# Designing a Nanobody Against the Chaperone IbpA

A tryptophan sits on a short helix near the N-terminus of our target, IbpA, an HSP20 family chaperone from Candidatus Competibacteraceae. The starting nanobody touches this ring and a nearby stretch of strands and loops, mostly through CDR3. All structures and binding changes here are computed from modelled interfaces rather than measured.

Target sequence: MGKNMWVDAGGAGFGPANFAEGAIKPQVDIINADGALIVQVELPGVSEQDIRLSVHQGVLTVAGDKHPHNREEWKREYYVAERAFGAFRRSINLPAGLDEDNAEADFADGVLTVRFPRIGIETLPGKPIPIRPR

Starting nanobody: QVQLVESGGGSVQAGGSLRLSCAASGSTFNIEIMGWYRQAPGKQRELVAAIAGGRVLKYADFVKGRFTISRDNAKNTVYLQMNSLKPEDTAVYYCKAGKLLQSRVPLYREYWGQGTQVTVSS

This is the structural model for those sequences.
């Protein structure tokens, strides 16, 4: 089940409809570490099985769906309701010189961490990451 | 690394057929998913069909039974048999492969071919 979730999210525009347009915009840090690049993505309240990850030519795509925890949400009386739910998708441009074949991802405490080993090449500030033709 | 090479594109009249092939070479042992996408001028790239191992995962709604995806795992080659072609099927067709990386949270490395032109005239 979880191993094939990539296909449902991998097609441009063919995943589940986004019911809450603009509702979830994951926050991202990109960290330059010795020997690696680390991307951290805040996904509070997201289940690991609902995260779909891919990397292509220097673009990391983080997609998925955030569901309410309580199935009886309609029974609740709210004084304040600010939490967002629904689909999310973030594409993150990465610098050149990363070993994308050996990238690793972990998810803990609502933070997705993706580590890219370097292949020994440092990109100059502002250098475009190659993008696949449209 | 993985290279994908598409072939089989060309021009046909409406109602005709074409068979696309996409051969994967290189480090192919953990390619879990392969598929076909298409992109017409001025439009976004869209999924056509996807297959994992020998099991078809999805056909796009516009296919409506006209196309068949299949895979030869021994040759690391995916095929798209396209029948009853319409002018609306005119596009560049791209092969895509998803290599499942050794990672605790599943992470796919994606590879794309260079594309093959399909032109269907009325």
């Amino acid at each position: 089940m979880g191993k094939n979730m990539w296909v449902d999210a991998g097609g441009a525009g063919f995943g589940p409809a986004n019911f809450a347009e603009g509702a979830i915009k994951p926050q991202v840090d990109i960290i330059n570490a010795d020997g690696a690049l680390i991307v951290q993505v805040e996904l509070p309240g997201v289940s690991e099985q609902d995260i779909r990850l891919s990397v292509h030519q220097g673009v990391l795509t983080v997609a998925g769906d955030k569901h309410p925890h309580n199935r009886e949400e309609w029974k609740r009386e709210y004084y304040v309701a600010e939490r967002a739910f629904g689909a999310f998708r973030r594409s993150i441009n990465l610098p050149a010189g990363l070993d994308e074949d050996n990238a690793e991802a972990d998810f803990a405490d609502g933070v997705l961490t993706v580590r890219f080993p370097r292949i020994g090449i440092e990109t100059l500030p502002g250098k475009p990451i190659p993008i696949r033709p449209r | 690394q993985v290279q994908l090479v598409e072939s089989g594109g060309g021009s046909v009249q409406a109602g005709g057929s074409l068979r696309l092939s996409c051969a994967a070479s290189g480090s192919t042992f953990n390619i879990e998913i392969m598929g076909w996408y298409r992109q017409a001028p001025g439009k976004q790239r869209e999924l056509v069909a996807a297959i994992a191992g020998g099991r078809v995962l999805k056909y796009a709604d516009f296919v409506k039974g006209r196309f068949t995806i299949s895979r030869d795992n021994a040759k690391n080659t995916v095929y798209l048999q396209m029948n009853s072609l319409k002018p609306e099927d005119t596009a560049v067709y791209y092969c895509k492969a998803g290599k499942l990386l050794q990672s605790r949270v599943p992470l796919y490395r994606e590879y794309w071919g260079q594309g093959t032109q399909v032109t269907v005239s009325s």

Numbering is sequential along each chain, with no antibody scheme. Target residues are labelled as such, and all others belong to the binder. Each variant is compared with the working design, the best one so far.

## 1. S103D and L107I

In CDR3, S103 hydrogen-bonds to the backbone of target A105, and L107 rests against target L53, S54 and A103. Might this variant be expected to bind more poorly?

Result: Yes, poorer binding is expected. D103 finds no steady partner, while I107 trades target S54 for E104 and A105. The pose shifts, and R104 and V105 lose hydrogen bonds to the target backbone, which may explain the decline.

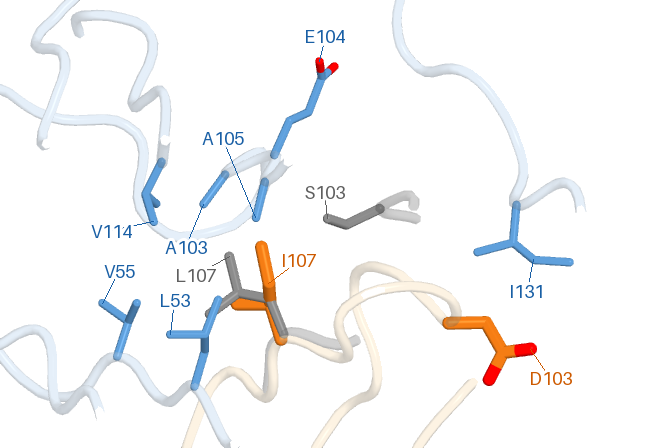
L107I and S103D near target L53, A103 and A105, with old side chains gray, new ones orange and target residues blue. Dashes in these pictures mark polar contacts in a single prediction; some don't hold up in repeat predictions, and the text doesn't count them.

## 2. S103R, P106R and L107F

S103 and L107 start with those same contacts, and P106 only grazes target L53. Would predicted binding be better or worse after these mutations?

Result: Better, and this becomes the working design. F107 keeps the leucine's partners and adds target V55, L60, E104, A105, V114 and F116. R103 and R106 contribute little direct contact. The larger ring probably fills a hydrophobic pocket between the strands, though its effect is not isolated.

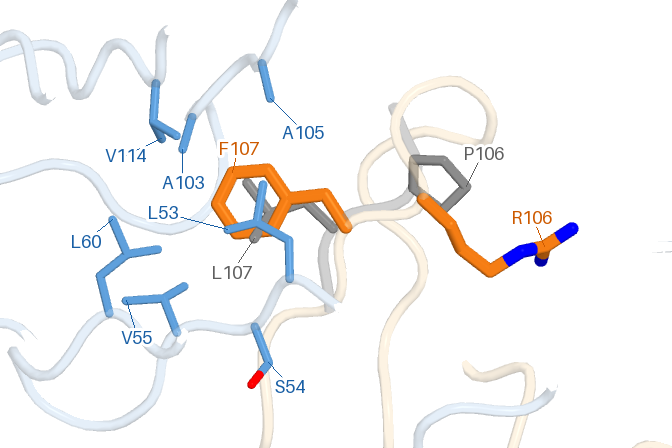
L107F and P106R with target L53, V55, L60 and V114.

## 3. I33V, Q102I and V105A

I33 in CDR1 touches target W6. Q102 hydrogen-bonds to the backbone of target A105, and V105 nestles among target residues including I51, F107 and L112. With these mutations, would modelled binding get stronger?

Result: No, it would weaken sharply, and no reliable pose emerges. Isoleucine lacks glutamine's hydrogen-bonding amide and alanine fills less space than valine, so either may be responsible.

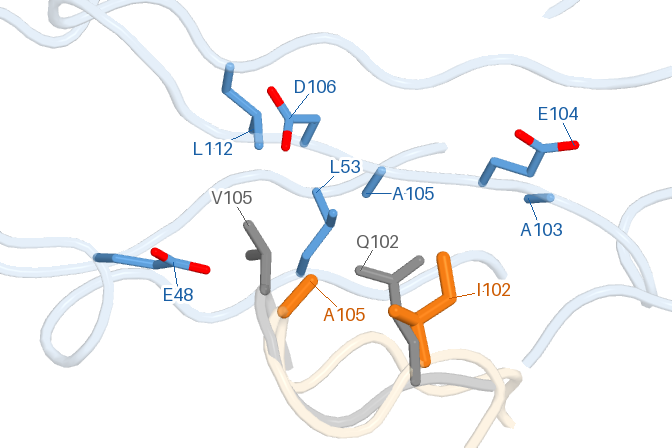
V105A and Q102I with target E48, A105 and L112.

## 4. G98Y and E110Y

In CDR3, G98 hardly reaches target W6. E110 touches target W6, hydrogen-bonds to target S54 and makes backbone bonds to target V55 and H56. What is the expected binding outcome?

Result: Probably improved binding, and both tyrosines join the working design. Y98 hydrogen-bonds to the backbone of target W6. Y110 keeps the backbone bonds and lies across target S54, V55 and H56. Together these gains seem to outweigh the contacts with target W6 that I33 and K96 lose.

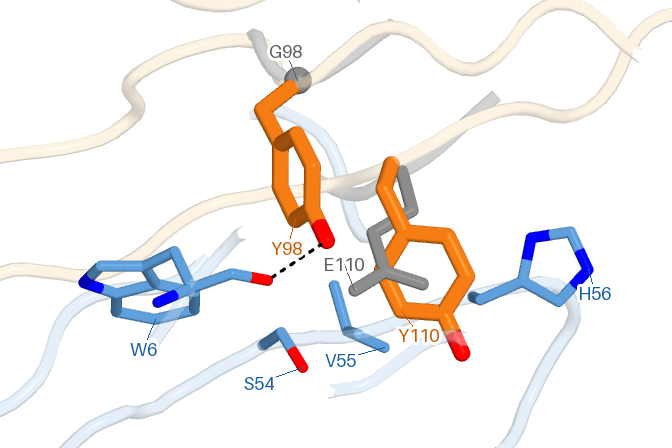
E110Y and G98Y with target W6, S54, V55 and H56.

## 5. Y98S and F107T

Y98 bonds to the backbone of target W6, and F107 occupies the pocket lined by target L53, L60, V114 and F116. Might this variant be expected to bind more poorly?

Result: Yes, far poorer binding is expected, with no convincing placement of the binder. Serine is probably too short to replace the tyrosine, and small, polar threonine would leave much of the pocket empty.

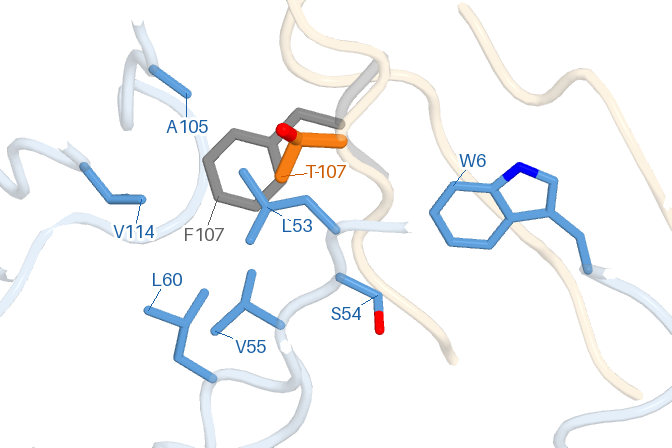
F107T laid onto the earlier pose, with target L53, L60 and V114.

## 6. R106Y and F107Y

R106 brushes target W6, I51 and L53, while F107 sits in the pocket. Would predicted binding be better or worse with tyrosine at both positions?

Result: Much worse, apparently, and the pose becomes uncertain. Burying a hydroxyl among hydrophobic side chains is costly, which could count against Y107. The new ring at 106 may also interfere.

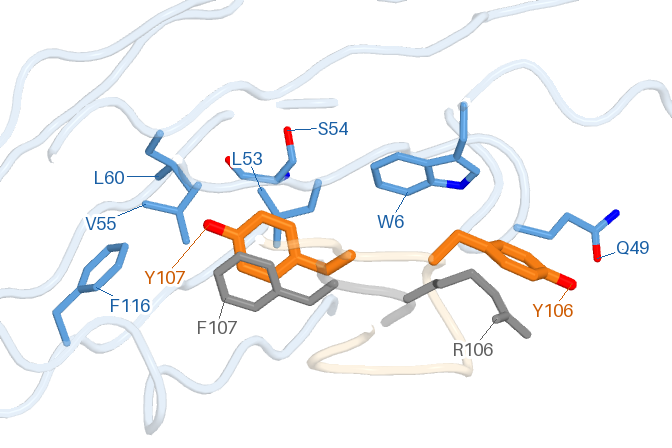
F107Y and R106Y laid onto the earlier pose, with target L53, L60 and F116.

## 7. Y98S, R104G and F107H

Y98 bonds to target W6, R104 forms a salt bridge with target E48, and F107 fills the pocket. With these mutations, would modelled binding get stronger?

Result: No, it would weaken greatly, leaving no trustworthy pose. Glycine cannot make the salt bridge, and histidine is a smaller, more polar ring than phenylalanine. With Y98 also gone, the causes cannot be separated.

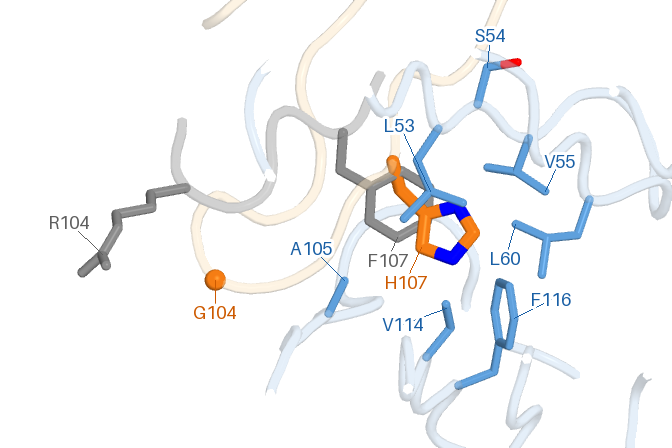
F107H and R104G laid onto the earlier pose, with target L53, L60 and F116.

## 8. Y98E and Y110E

Y98 reaches the backbone of target W6, and Y110 covers target S54, V55 and H56. What is the expected binding outcome of two glutamates?

Result: Probably unchanged binding, so the working design stays. E98 forms a salt bridge with target R52. E110 hydrogen-bonds to target S54 and keeps the backbone bonds. These polar contacts may make up for what the rings provide.

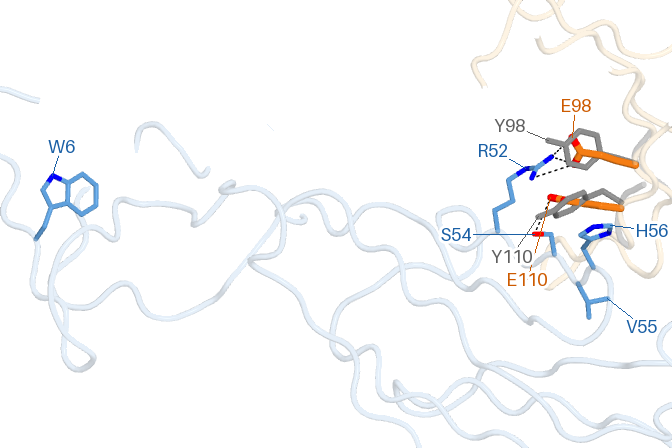
Y110E and Y98E with target W6, R52, S54 and H56.

## 9. V105I and Y111H

V105 touches target E48, A105, D106, F107 and L112, and Y111 hydrogen-bonds to target D101. Might this variant be expected to bind more poorly?

Result: No; predicted binding is similar, and neither mutation is kept. In a shifted pose, I105 retains those partners except target L112, while H111 merely grazes target H56. A new salt bridge from R104 to target D106 may offset the losses.

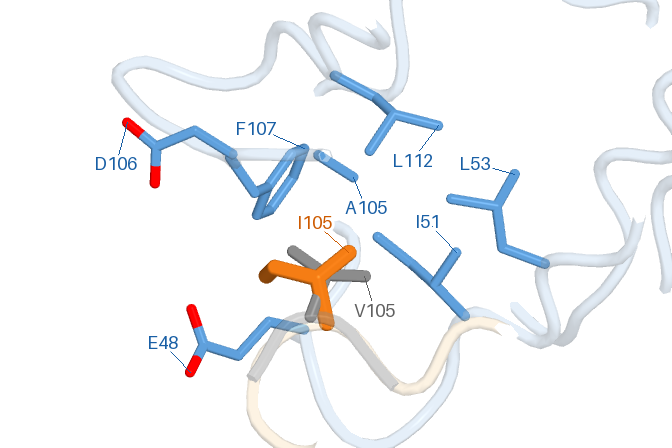
V105I with target E48, A105, F107 and L112.

## 10. L57S and Y98K

L57 in CDR2 skims target N4, and Y98 bonds to the backbone of target W6. Would predicted binding be better or worse after these mutations?

Result: Much worse. Neither new residue holds a steady contact, and K99 loses its salt bridge to target D101. Since L57 touches so little, the change at 98 is the likelier cause.

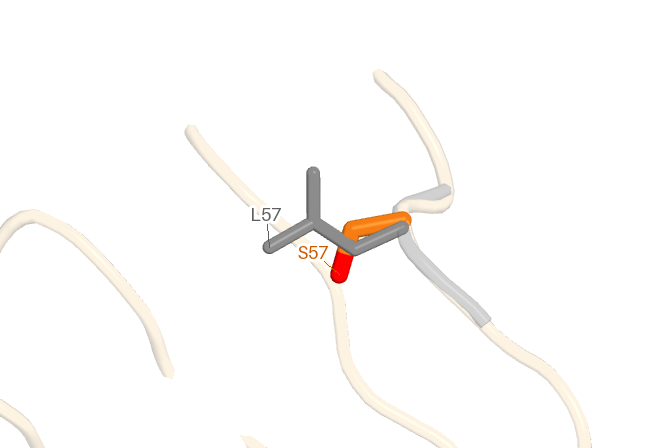
L57S, with the old binder laid onto the new pose and no target residue close enough to draw.

## 11. K58D and Y98I

K58 in CDR2 forms a salt bridge with target D8, and Y98 bonds to target W6. With these mutations, would modelled binding get stronger?

Result: No, it would fall steeply. Both positions lose steady contact. Aspartate would tend to repel target D8, and isoleucine's side chain cannot hydrogen-bond, so both may contribute.

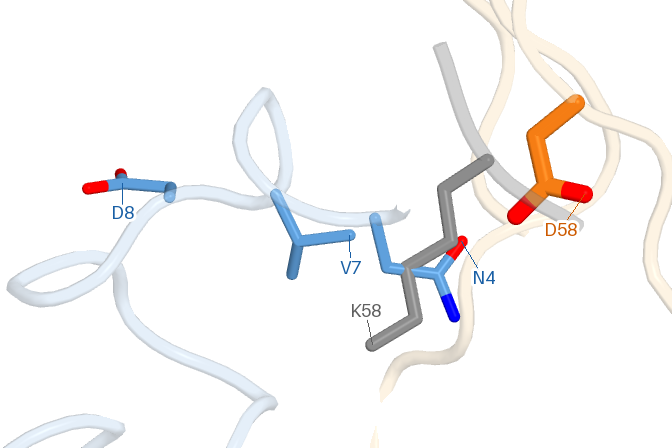
K58D with target N4, V7 and D8.

## 12. R106P, F107L and Y110E

These mutations restore starting residues. R106 makes only glancing contact, F107 fills the pocket, and Y110 lies over target S54 to H56. What is the expected binding outcome?

Result: Probably greatly diminished binding. The pose shifts, and L107 reaches only target L53, A103 and E104. P106 grazes target L53, and E110 bonds to target S54. Because Y110E is tolerated in variant 8, the underfilled pocket is the leading suspect.

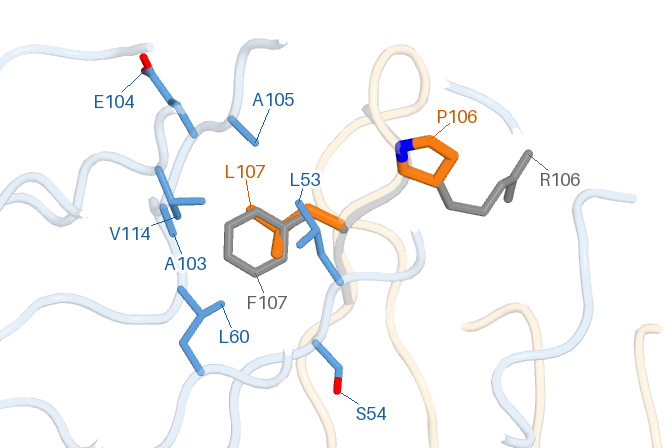
F107L and R106P with target L53, L60, A103 and V114.

## 13. Y98R and Y108D

Y98 bonds to target W6. Y108 leans on that same tryptophan while its backbone pairs with target L53 and V55. Might this variant be expected to bind more poorly?

Result: Yes, much poorer binding is expected. D108 keeps the backbone pairing but leaves target W6, and R98 finds no lasting partner. Backbone pairing apparently cannot compensate when both contacts with the tryptophan go.

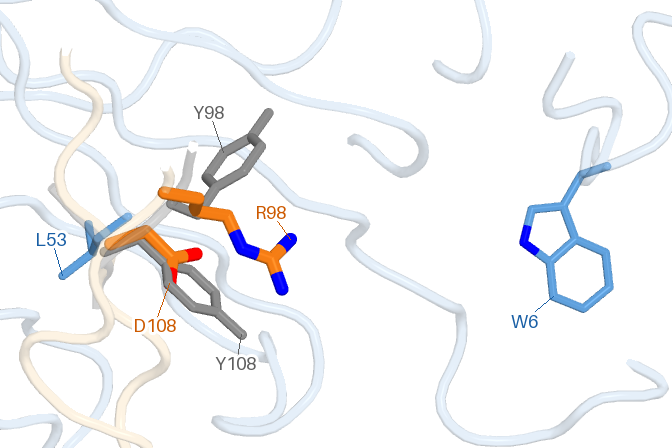
Y108D and Y98R with target W6 and L53.

## 14. I33T, R109K and Y110G

I33 now just brushes target N4 and V7. R109 forms salt bridges with target E100 and D101, and Y110 covers target S54 to H56. Would predicted binding be better or worse after these mutations?

Result: Far worse, with a shifted pose. T33 meets target M5 and W6, and K109 preserves the salt bridges. G110 keeps only its backbone pairing with target V55, so the missing side chain and added flexibility are plausible causes.

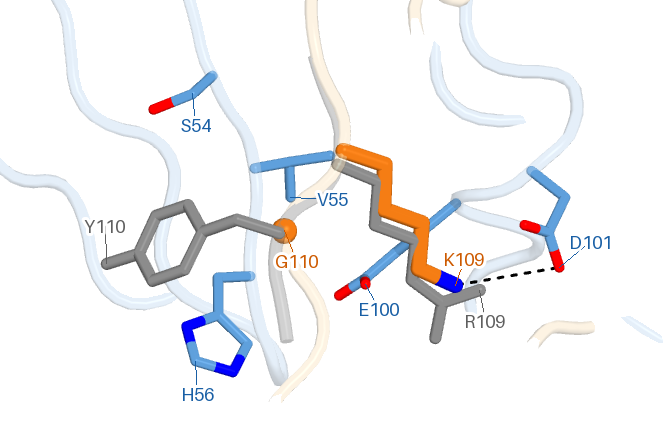
R109K and Y110G with target S54, H56, E100 and D101.

## 15. Q102L, F107P and R109K

Q102 bonds to the backbone of target A105, F107 occupies the pocket, and R109 pairs with target E100 and D101. With these mutations, would modelled binding get stronger?

Result: No, it would be much weaker, and no dependable pose is found. Proline probably leaves the pocket unfilled and distorts the backbone beside Y108. Leucine also removes the amide at 102.

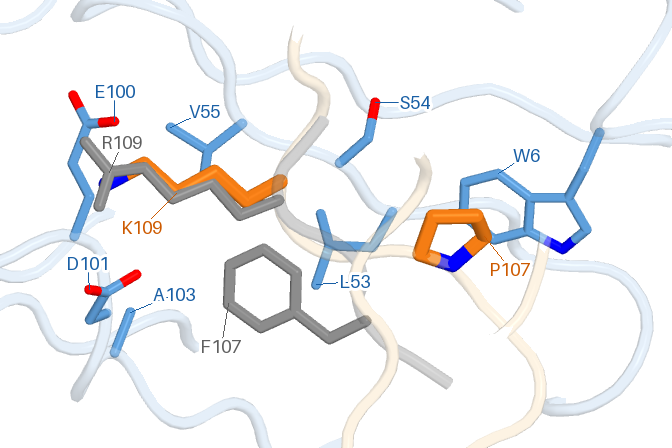
F107P and R109K laid onto the earlier pose, with target L53, V55, E100 and D101.

## 16. Y108R and R109I

Y108 rests on target W6, and R109 pairs with the acidic target residues E100 and D101. What is the expected binding outcome?

Result: Probably severely diminished binding, with the binder's position left in doubt. Isoleucine cannot form salt bridges, and arginine may be a poor substitute for the ring against the tryptophan.

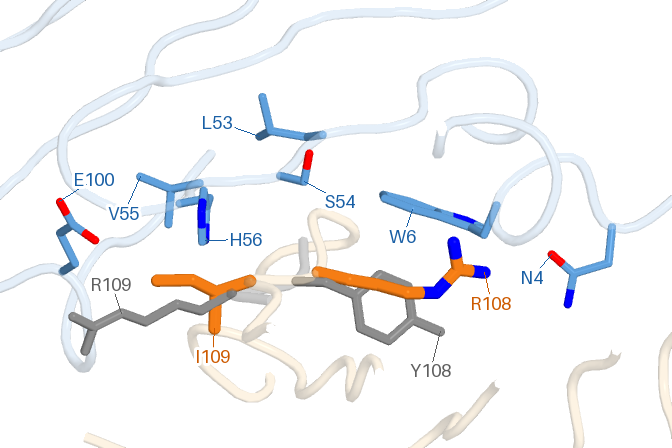
Y108R and R109I laid onto the earlier pose, with target W6, V55 and E100.

## 17. L101V, R104N and R106N

L101 touches target D101, R104 forms a salt bridge with target E48, and R106 makes only light contact. Might this variant be expected to bind more poorly?

Result: Yes, far poorer binding is expected. In a shifted pose, V101 meets target A103, N104 hydrogen-bonds to target E48, and N106 bonds to the target backbone at Q49, I51 and L53. The lost salt bridge and reduced V105 packing may matter, but the contacts do not fully explain so large a drop.

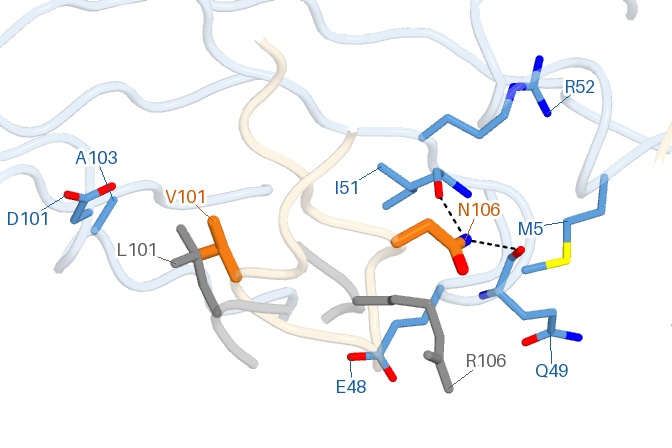
R106N and L101V with target Q49, I51, D101 and A103.

## The best design

Variant 4 is the best overall, with a confidently modelled interface and better predicted binding than the start. It carries G98Y, S103R, P106R, L107F and E110Y.

Final nanobody: QVQLVESGGGSVQAGGSLRLSCAASGSTFNIEIMGWYRQAPGKQRELVAAIAGGRVLKYADFVKGRFTISRDNAKNTVYLQMNSLKPEDTAVYYCKAYKLLQRRVRFYRYYWGQGTQVTVSS

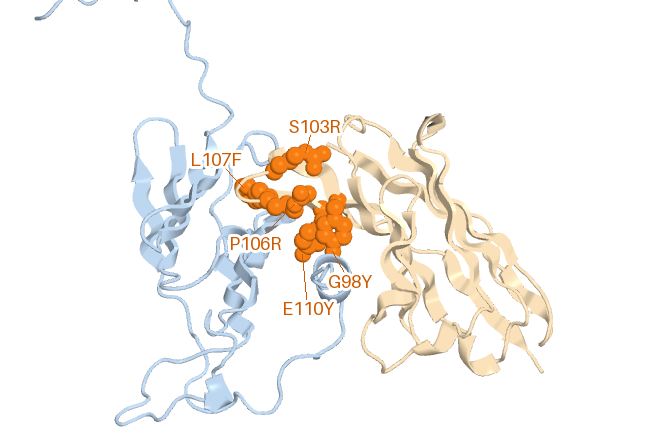
The whole final complex, with the target pale blue, the binder pale orange and side chains that differ from the start as orange spheres.

## What this target wants

The predictions favor phenylalanine at binder position 107, filling the pocket lined by target L53, V55, L60, V114 and F116. Every variant that replaces it fares far worse, though always alongside other mutations. Nearby, they favor valine or isoleucine at 105, Q102 bonded to the target backbone, and backbone pairing from 108 and 110 to the target strand at L53 to V55.

Around target W6, they favor a ring at 108 and tyrosine at 98, although glutamate at 98 can pair with target R52 instead. Position 110 appears to accept tyrosine or glutamate. Positive side chains at 58, 104 and 109 suit target D8, E48 and the E100 and D101 pair, respectively.

The predictions argue against smaller or more polar residues in the pocket, glycine at 110, side chains at 98 that find no partner, and removing or reversing the charges that face the target's acidic residues.